Target, Ragulator complex protein LAMTOR5: MESALEEHLDETMKNPAVVGVLCTDQQGHTLGCRGSLTDDQGGVVSVLAQQAAALCKDPTDTPTVVLESDTGNVLVRRHGTITVAVHKIAS

Starting nanobody: QVQLQESGGGLVQPGGSLRLSCAASGYTFDNSIMNWVRQAPGEGREWVSGILVRLHLKYYADSVKGRFTIARDNVKNTLYLLMDSLKSDDTAVYYCARVELTGGGQIDEIYWGQGTQVTVSS

In silico complex, binder last:
Amino acid sequence: MESALEEHLDETMKNPAVVGVLCTDQQGHTLGCRGSLTDDQGGVVSVLAQQAAALCKDPTDTPTVVLESDTGNVLVRRHGTITVAVHKIAS
Amino acid sequence: QVQLQESGGGLVQPGGSLRLSCAASGYTFDNSIMNWVRQAPGEGREWVSGILVRLHLKYYADSVKGRFTIARDNVKNTLYLLMDSLKSDDTAVYYCARVELTGGGQIDEIYWGQGTQVTVSS
Repeated sequence: MESALEEHLDETMKNPAVVGVLCTDQQGHTLGCRGSLTDDQGGVVSVLAQQAAALCKDPTDTPTVVLESDTGNVLVRRHGTITVAVHKIAS
Repeated sequence: QVQLQESGGGLVQPGGSLRLSCAASGYTFDNSIMNWVRQAPGEGREWVSGILVRLHLKYYADSVKGRFTIARDNVKNTLYLLMDSLKSDDTAVYYCARVELTGGGQIDEIYWGQGTQVTVSS
């Protein structure tokens, strides 16, 4: 689990548009992070993804959530029990 | 107790714009998320946008990012959705939804409005 997650985080960071990545569990505890996203952001990321999914009719059909920032967008999506946030620079 | 009332829906041509309003009454908790959700005929609900009230953090579904803007007037306790560049597949009933959170960030209560119809047709 830990090494496969670390490989995924490293692979995600290889995209030059990606400046940060964060993964959390269902409770918002950070499982791993890289770059511009830090472990203290897991709670808010988890809450936003969780509440957006709860408002959909089919909770297995989770939306991609986009947070605006001055340095680009943070894209958040749930994948089963894990929530992934990716910080991408503007265009 | 908490009451949500949407308005501003209507018929608009593709490429057009609308502003939806959601007037909220009752006690307002800081630890909440105010949302827009839409439902097309025969479809499930689709989350559109939200504001995390305590942090003033705005966020959007990927399908509307760049076209829709969510805003909140704290004095009037009113939520807005500014919709630009409307497309036919934006046609839906739009609902205002208030999600109240516990101190630990878990969903406590969800309140729904009655909805306002948006129709995008040429």

The site had two parts. A target helix presented Val47, Leu48, Gln51 and Leu55, with binder framework and CDR side chains gathered around that last leucine. Beside it, a target strand running from Val65 to Glu68 paired with the binder backbone just after CDR2.

All structures and outcomes here were computed, and none was checked by experiment. Numbering is sequential along each chain, with no antibody scheme, and residues are the binder's unless marked as the target's.

## Candidate 1: Ala97Trp

As a result of Ala97Trp in CDR3, predicted affinity fell sharply. Alanine had made no steady contact, and the variant could not be placed reliably on the target. Tryptophan was probably too bulky for the space near target Leu55.

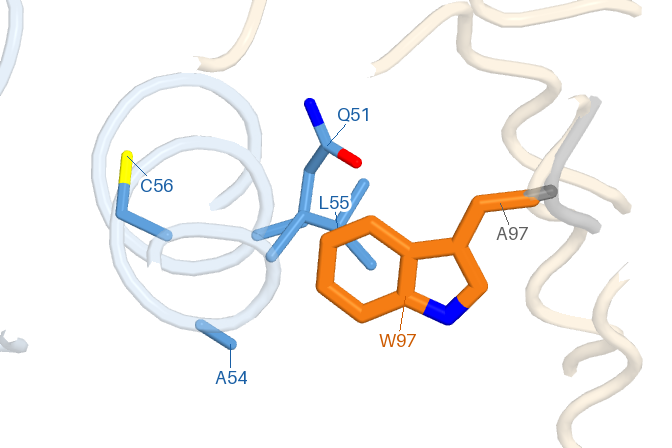
Ala97Trp overlaid on the earlier pose near target Gln51, Ala54, Leu55 and Cys56, with the old side chain gray, the new orange and target residues blue. Only one of the repeated predictions is pictured each time, with dashes for its possible hydrogen bonds; the text follows the consensus of the predictions, so the two can differ.

## Candidate 2: Asn35Ser

The prediction was that Asn35Ser in CDR1 greatly weakened binding. Asparagine had hydrogen-bonded to target Gln51 while resting against target Leu55. No dependable complex emerged with serine, which may be too short to do both jobs.

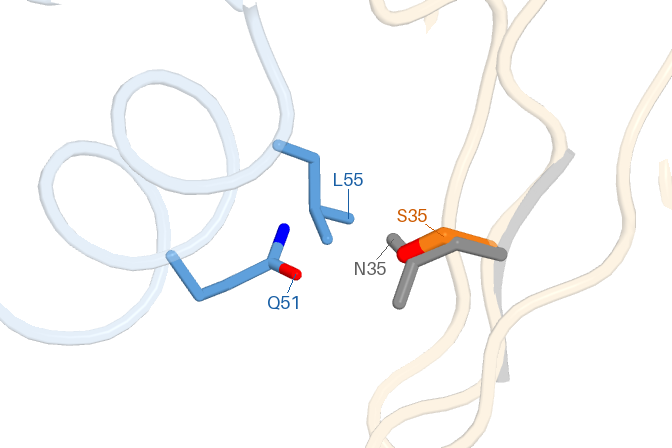
Asn35Ser on the earlier pose, with target Gln51 and Leu55.

## Candidate 3: Ile33Asp

Against the working design, Ile33Asp in CDR1 was computed to bind about equally well. Aspartate kept isoleucine's contact with target Gln51 and added a hydrogen bond to it, but Leu101 left target Val47. Gain and loss may have cancelled, and Ile33 stayed.

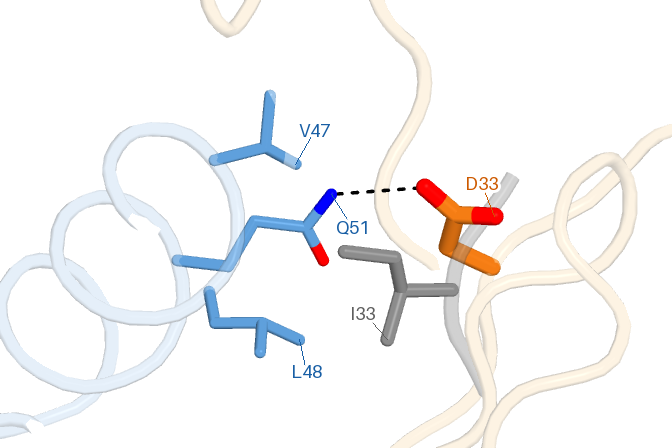
Ile33Asp beside target Val47, Leu48 and Gln51.

## Candidate 4: Leu55Arg

The modelled outcome of Leu55Arg, in the binder's CDR2, was an improvement, and the swap was carried forward. Both side chains only grazed target Val44, so the contacts did not explain the gain.

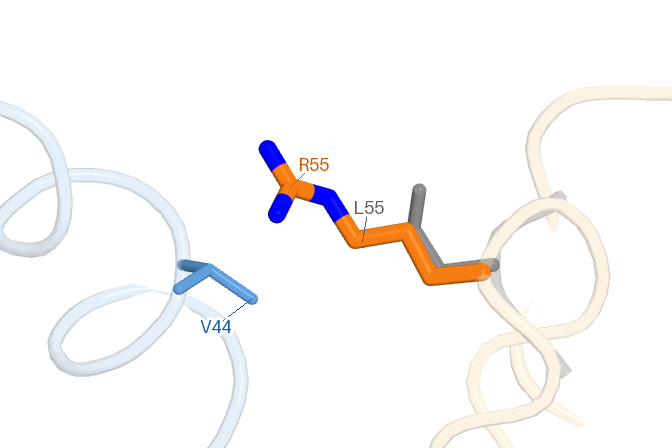
Binder Leu55Arg beside target Val44.

## Candidate 5: Asn35Asp and Lys58Asp

Swapping in Asn35Asp and Lys58Asp left a far weaker predicted binder, with no trustworthy placement. Lys58 in CDR2 had only brushed the target strand. Negative charge could be costly beside target Leu55 for Asp35, or near target Glu68 for Asp58, but the effects were not separated.

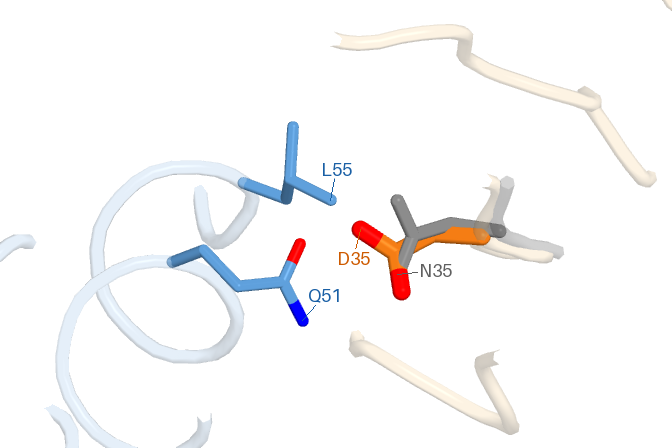
Asn35Asp on the earlier pose, with target Gln51 and Leu55.

## Candidate 6: Leu52Tyr and Gly105Leu

The Leu52Tyr and Gly105Leu variant had stronger predicted binding than the working design. In CDR2, position 52 traded target Leu48 for target Val44, while Leu57 lost target Leu67. In CDR3, glycine had scarcely reached target Val47, whereas leucine covered target Gly43, Val44 and Val47. Burying more of this nonpolar patch plausibly helped. Neither swap was tested alone, and both were kept.

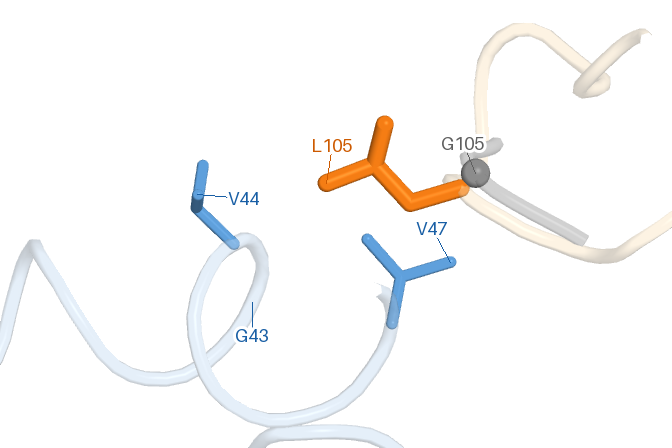
Gly105Leu with target Gly43, Val44 and Val47.

## Candidate 7: Asn35His and Tyr52Gly

With Asn35His and Tyr52Gly, computed affinity dropped steeply. Histidine preserved the hydrogen bond to target Gln51 and the contact with target Leu55, but glycine gave up tyrosine's hold on target Val44. Tyr59, Leu101 and Leu105 also lost interactions with the helix. Either the missing ring or crowding by histidine could have loosened the fit.

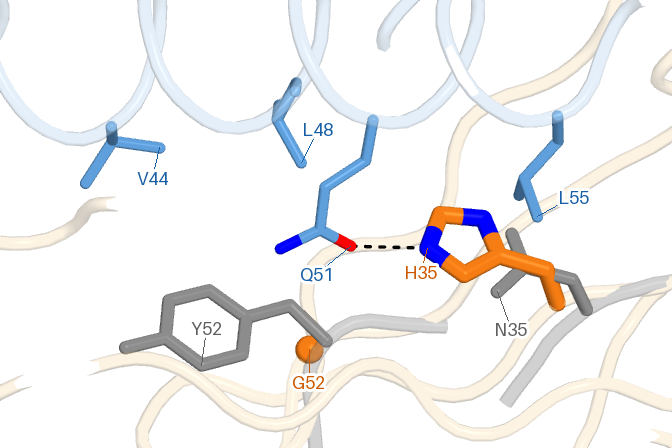
Asn35His and Tyr52Gly with target Val44, Leu48, Gln51 and Leu55.

## Candidate 8: Asn35Arg and Leu101Val

Asn35Arg with Leu101Val was expected to weaken binding severely, and no credible complex formed. Arginine probably overfilled asparagine's place by target Gln51 and Leu55, though shortening Leu101 in CDR3, which had touched target Val47, may have contributed.

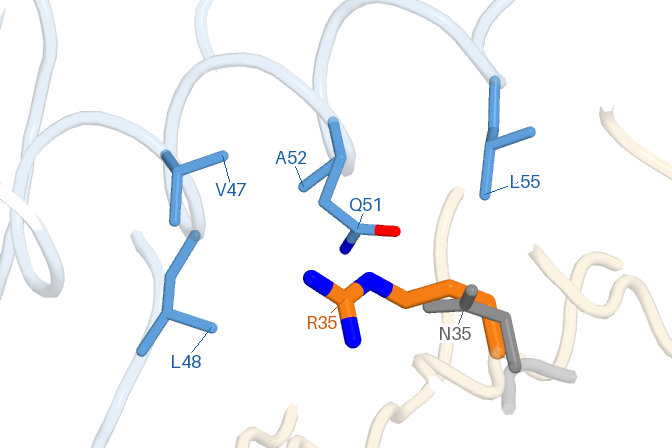
Asn35Arg on the earlier pose, with target Val47, Leu48, Gln51, Ala52 and Leu55.

## Candidate 9: Leu105Tyr

Leu105Tyr versus the working design came out roughly equivalent in predicted binding. Tyrosine covered target Gly43, Val44 and Val47 just as leucine had, suggesting that this patch accepted either large side chain. Leucine was retained.

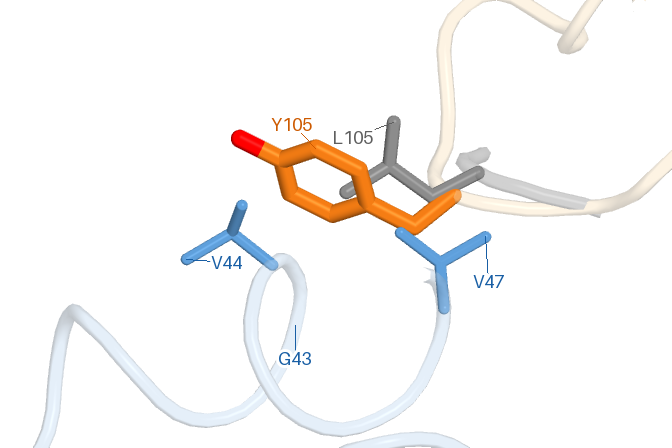
Leu105Tyr with target Gly43, Val44 and Val47.

## Candidate 10: Tyr52Val

The outcome of Tyr52Val for modelled engagement was a loss. Tyrosine had leaned on target Val44, while valine merely skimmed target Leu48. Leu57 regained target Leu67, but Leu105 slipped off target Val44. Valine seemed to lack the reach needed here.

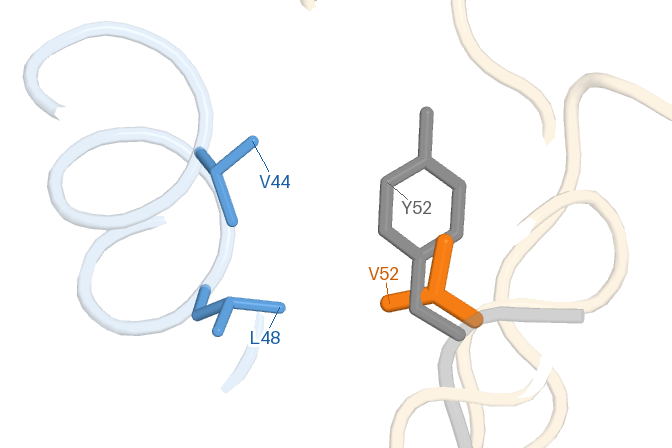
Tyr52Val with target Val44 and Leu48.

## Candidate 11: Tyr59Ile

Swapping in Tyr59Ile in CDR2 gave a far stronger predicted binder, which became the working design. Isoleucine gave up tyrosine's hydrogen bond to target Gln51, kept target Leu48, Val65 and Leu67, and added target Val66. Arg55 settled against target Val44, and Leu57 against target Leu67. Lys58 gained a backbone hydrogen bond with target Glu68 as Asp62 lost its own with target Thr64. A compact, branched hydrophobe may have let CDR2 sit closer along the strand.

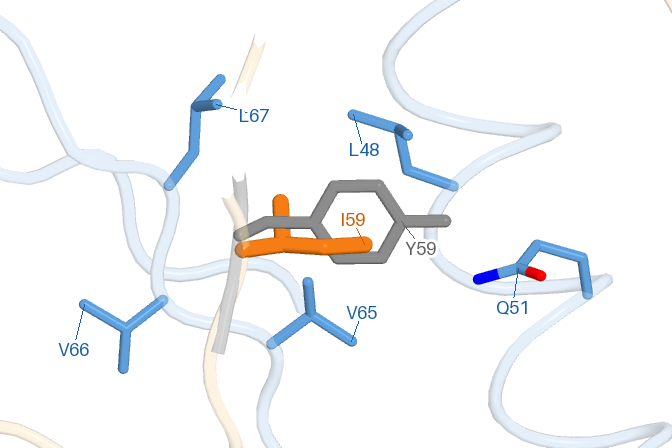
Tyr59Ile with target Leu48, Gln51, Val65, Val66 and Leu67.

## Candidate 12: Arg55Asn and Lys58Ser

For the Arg55Asn and Lys58Ser variant, computed binding was much weaker than the working design's. Asparagine lost arginine's contact with target Val44, and position 58 lost its backbone bond to target Glu68. Ile59 left target Val66, and Tyr52 left target Leu48, its partner by then. Serine can make the same backbone bond as lysine, so the swaps probably shifted the loop.

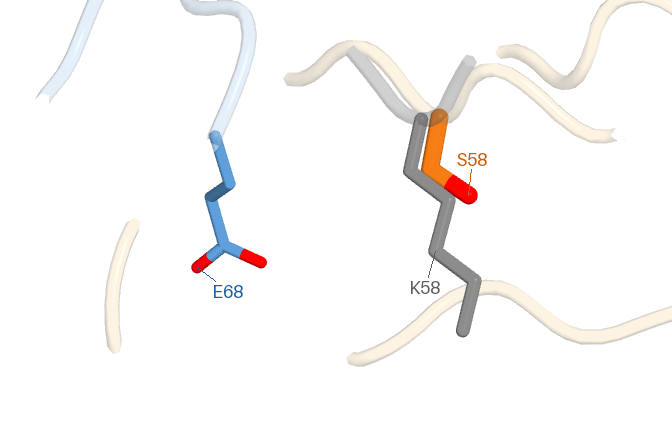
Lys58Ser beside target Glu68.

## Candidate 13: Asn35Asp and Val99Ala

As a result of Asn35Asp and Val99Ala, predicted affinity decreased greatly, and the binder had no reliable position. Both Asn35 and CDR3's Val99 had touched target Gln51 and Leu55. A buried charge, a cavity or both could have been responsible.

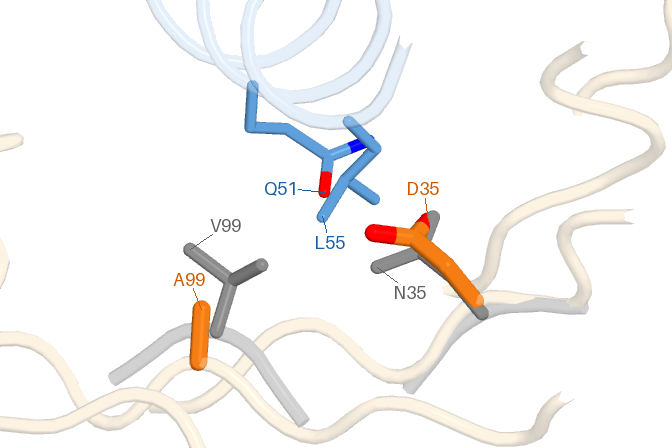
Asn35Asp and Val99Ala on the earlier pose, with target Gln51 and Leu55.

## Candidate 14: Asn35Val

The prediction for Asn35Val was much weaker binding, without a convincing complex. Valine might suit target Leu55 but cannot replace asparagine's hydrogen bond to target Gln51, so nonpolar contact alone appeared insufficient.

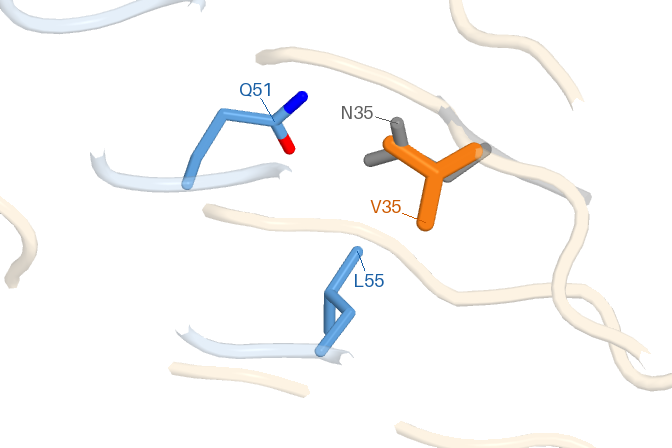
Asn35Val on the earlier pose, with target Gln51 and Leu55.

## Candidate 15: Ile33Pro

Compared with the working design, Ile33Pro was modelled as far weaker. Isoleucine had rested on target Gln51, and the variant's placement was uncertain. Since aspartate had been tolerated earlier, proline's constrained backbone and missing amide hydrogen were the likelier problem.

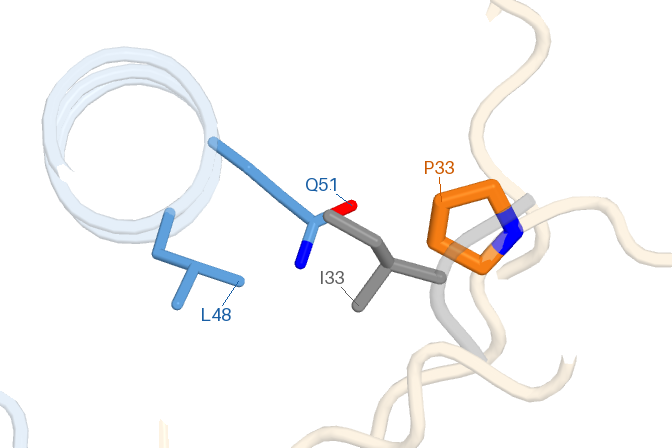
Ile33Pro with target Leu48 and Gln51.

## Candidate 16: Ala97His

The computed outcome of Ala97His was a large loss. Alanine by now sat against target Leu55, and histidine yielded no dependable arrangement. As with tryptophan, a ring probably did not fit.

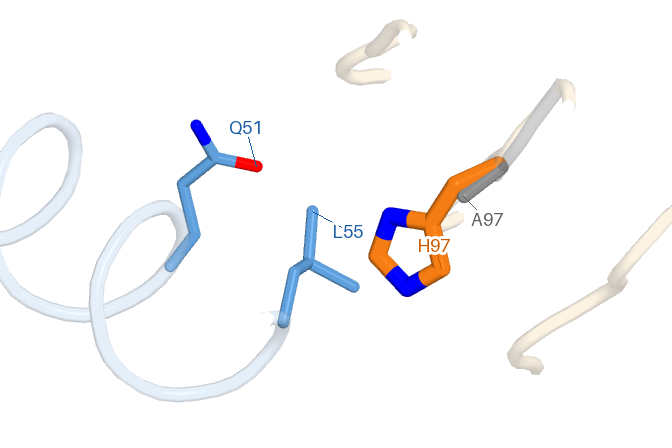
Ala97His on the earlier pose, with target Gln51 and Leu55.

## Candidate 17: Val99Gln

Swapping in Val99Gln left a much weaker predicted binder. Valine had nestled against target Gln51 and Leu55. Glutamine kept the latter contact and hydrogen-bonded to the former's side chain and backbone. Despite further gains at Trp47 and Asp62, Asn35 lost its bond to target Gln51, and Tyr52 and Arg55 came off the helix. The new amide may have displaced a more useful partner.

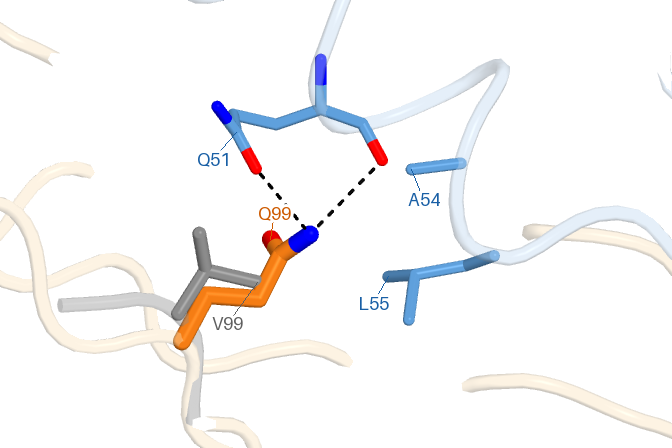
Val99Gln with target Gln51, Ala54 and Leu55.

## Candidate 18: Leu101Phe

The Leu101Phe variant's predicted binding was weaker than the working design's. Phenylalanine kept leucine's contact with target Val47 and added target Gln51, but Ala97 lost target Leu55 and Leu105 lost target Val44. The ring may have nudged CDR3 out of place.

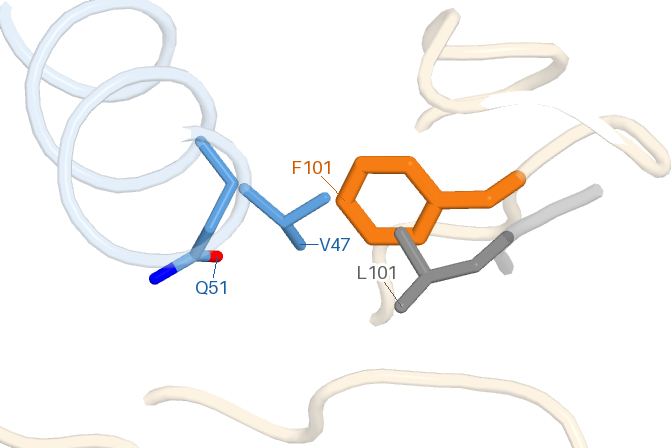
Leu101Phe with target Val47 and Gln51.

## The resulting design

The best design carried Leu52Tyr, Leu55Arg, Tyr59Ile and Gly105Leu. Its interface was modelled with confidence, and its predicted binding was far better than at the start.

Final nanobody: QVQLQESGGGLVQPGGSLRLSCAASGYTFDNSIMNWVRQAPGEGREWVSGIYVRRHLKIYADSVKGRFTIARDNVKNTLYLLMDSLKSDDTAVYYCARVELTGGLQIDEIYWGQGTQVTVSS

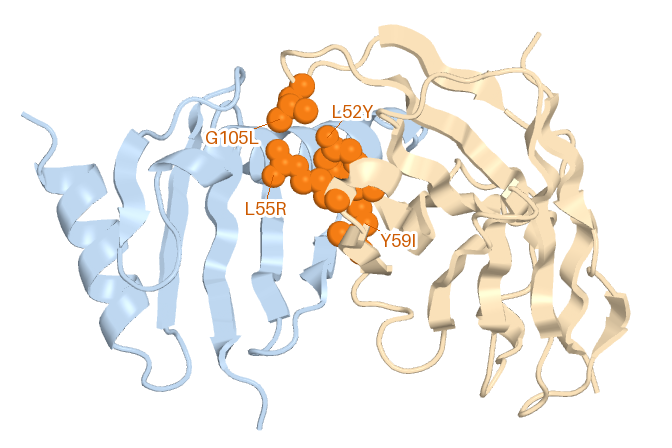
The final complex, with the target pale blue, the binder pale orange and side chains changed from the start as orange spheres.

The predictions favored a snug pocket around target Leu55, lined by Val37, Ala97, Val99, Ile110 and Trp112, with Asn35 hydrogen-bonding to target Gln51. Along the rest of the helix they favored broad nonpolar cover: tyrosine at 52, leucine at 101, and leucine or tyrosine at 105. Arginine was preferred at binder position 55. At the strand they favored isoleucine over tyrosine at 59, alongside backbone pairing through Lys58 and Tyr60 and a salt bridge from Lys65 to target Glu68.

They disfavored every candidate that replaced Asn35, as well as bulky rings at 97 or 101, proline at 33, a small residue at 52 and glutamine at 99. Overall, close fit appeared to matter more than extra hydrogen bonds to target Gln51.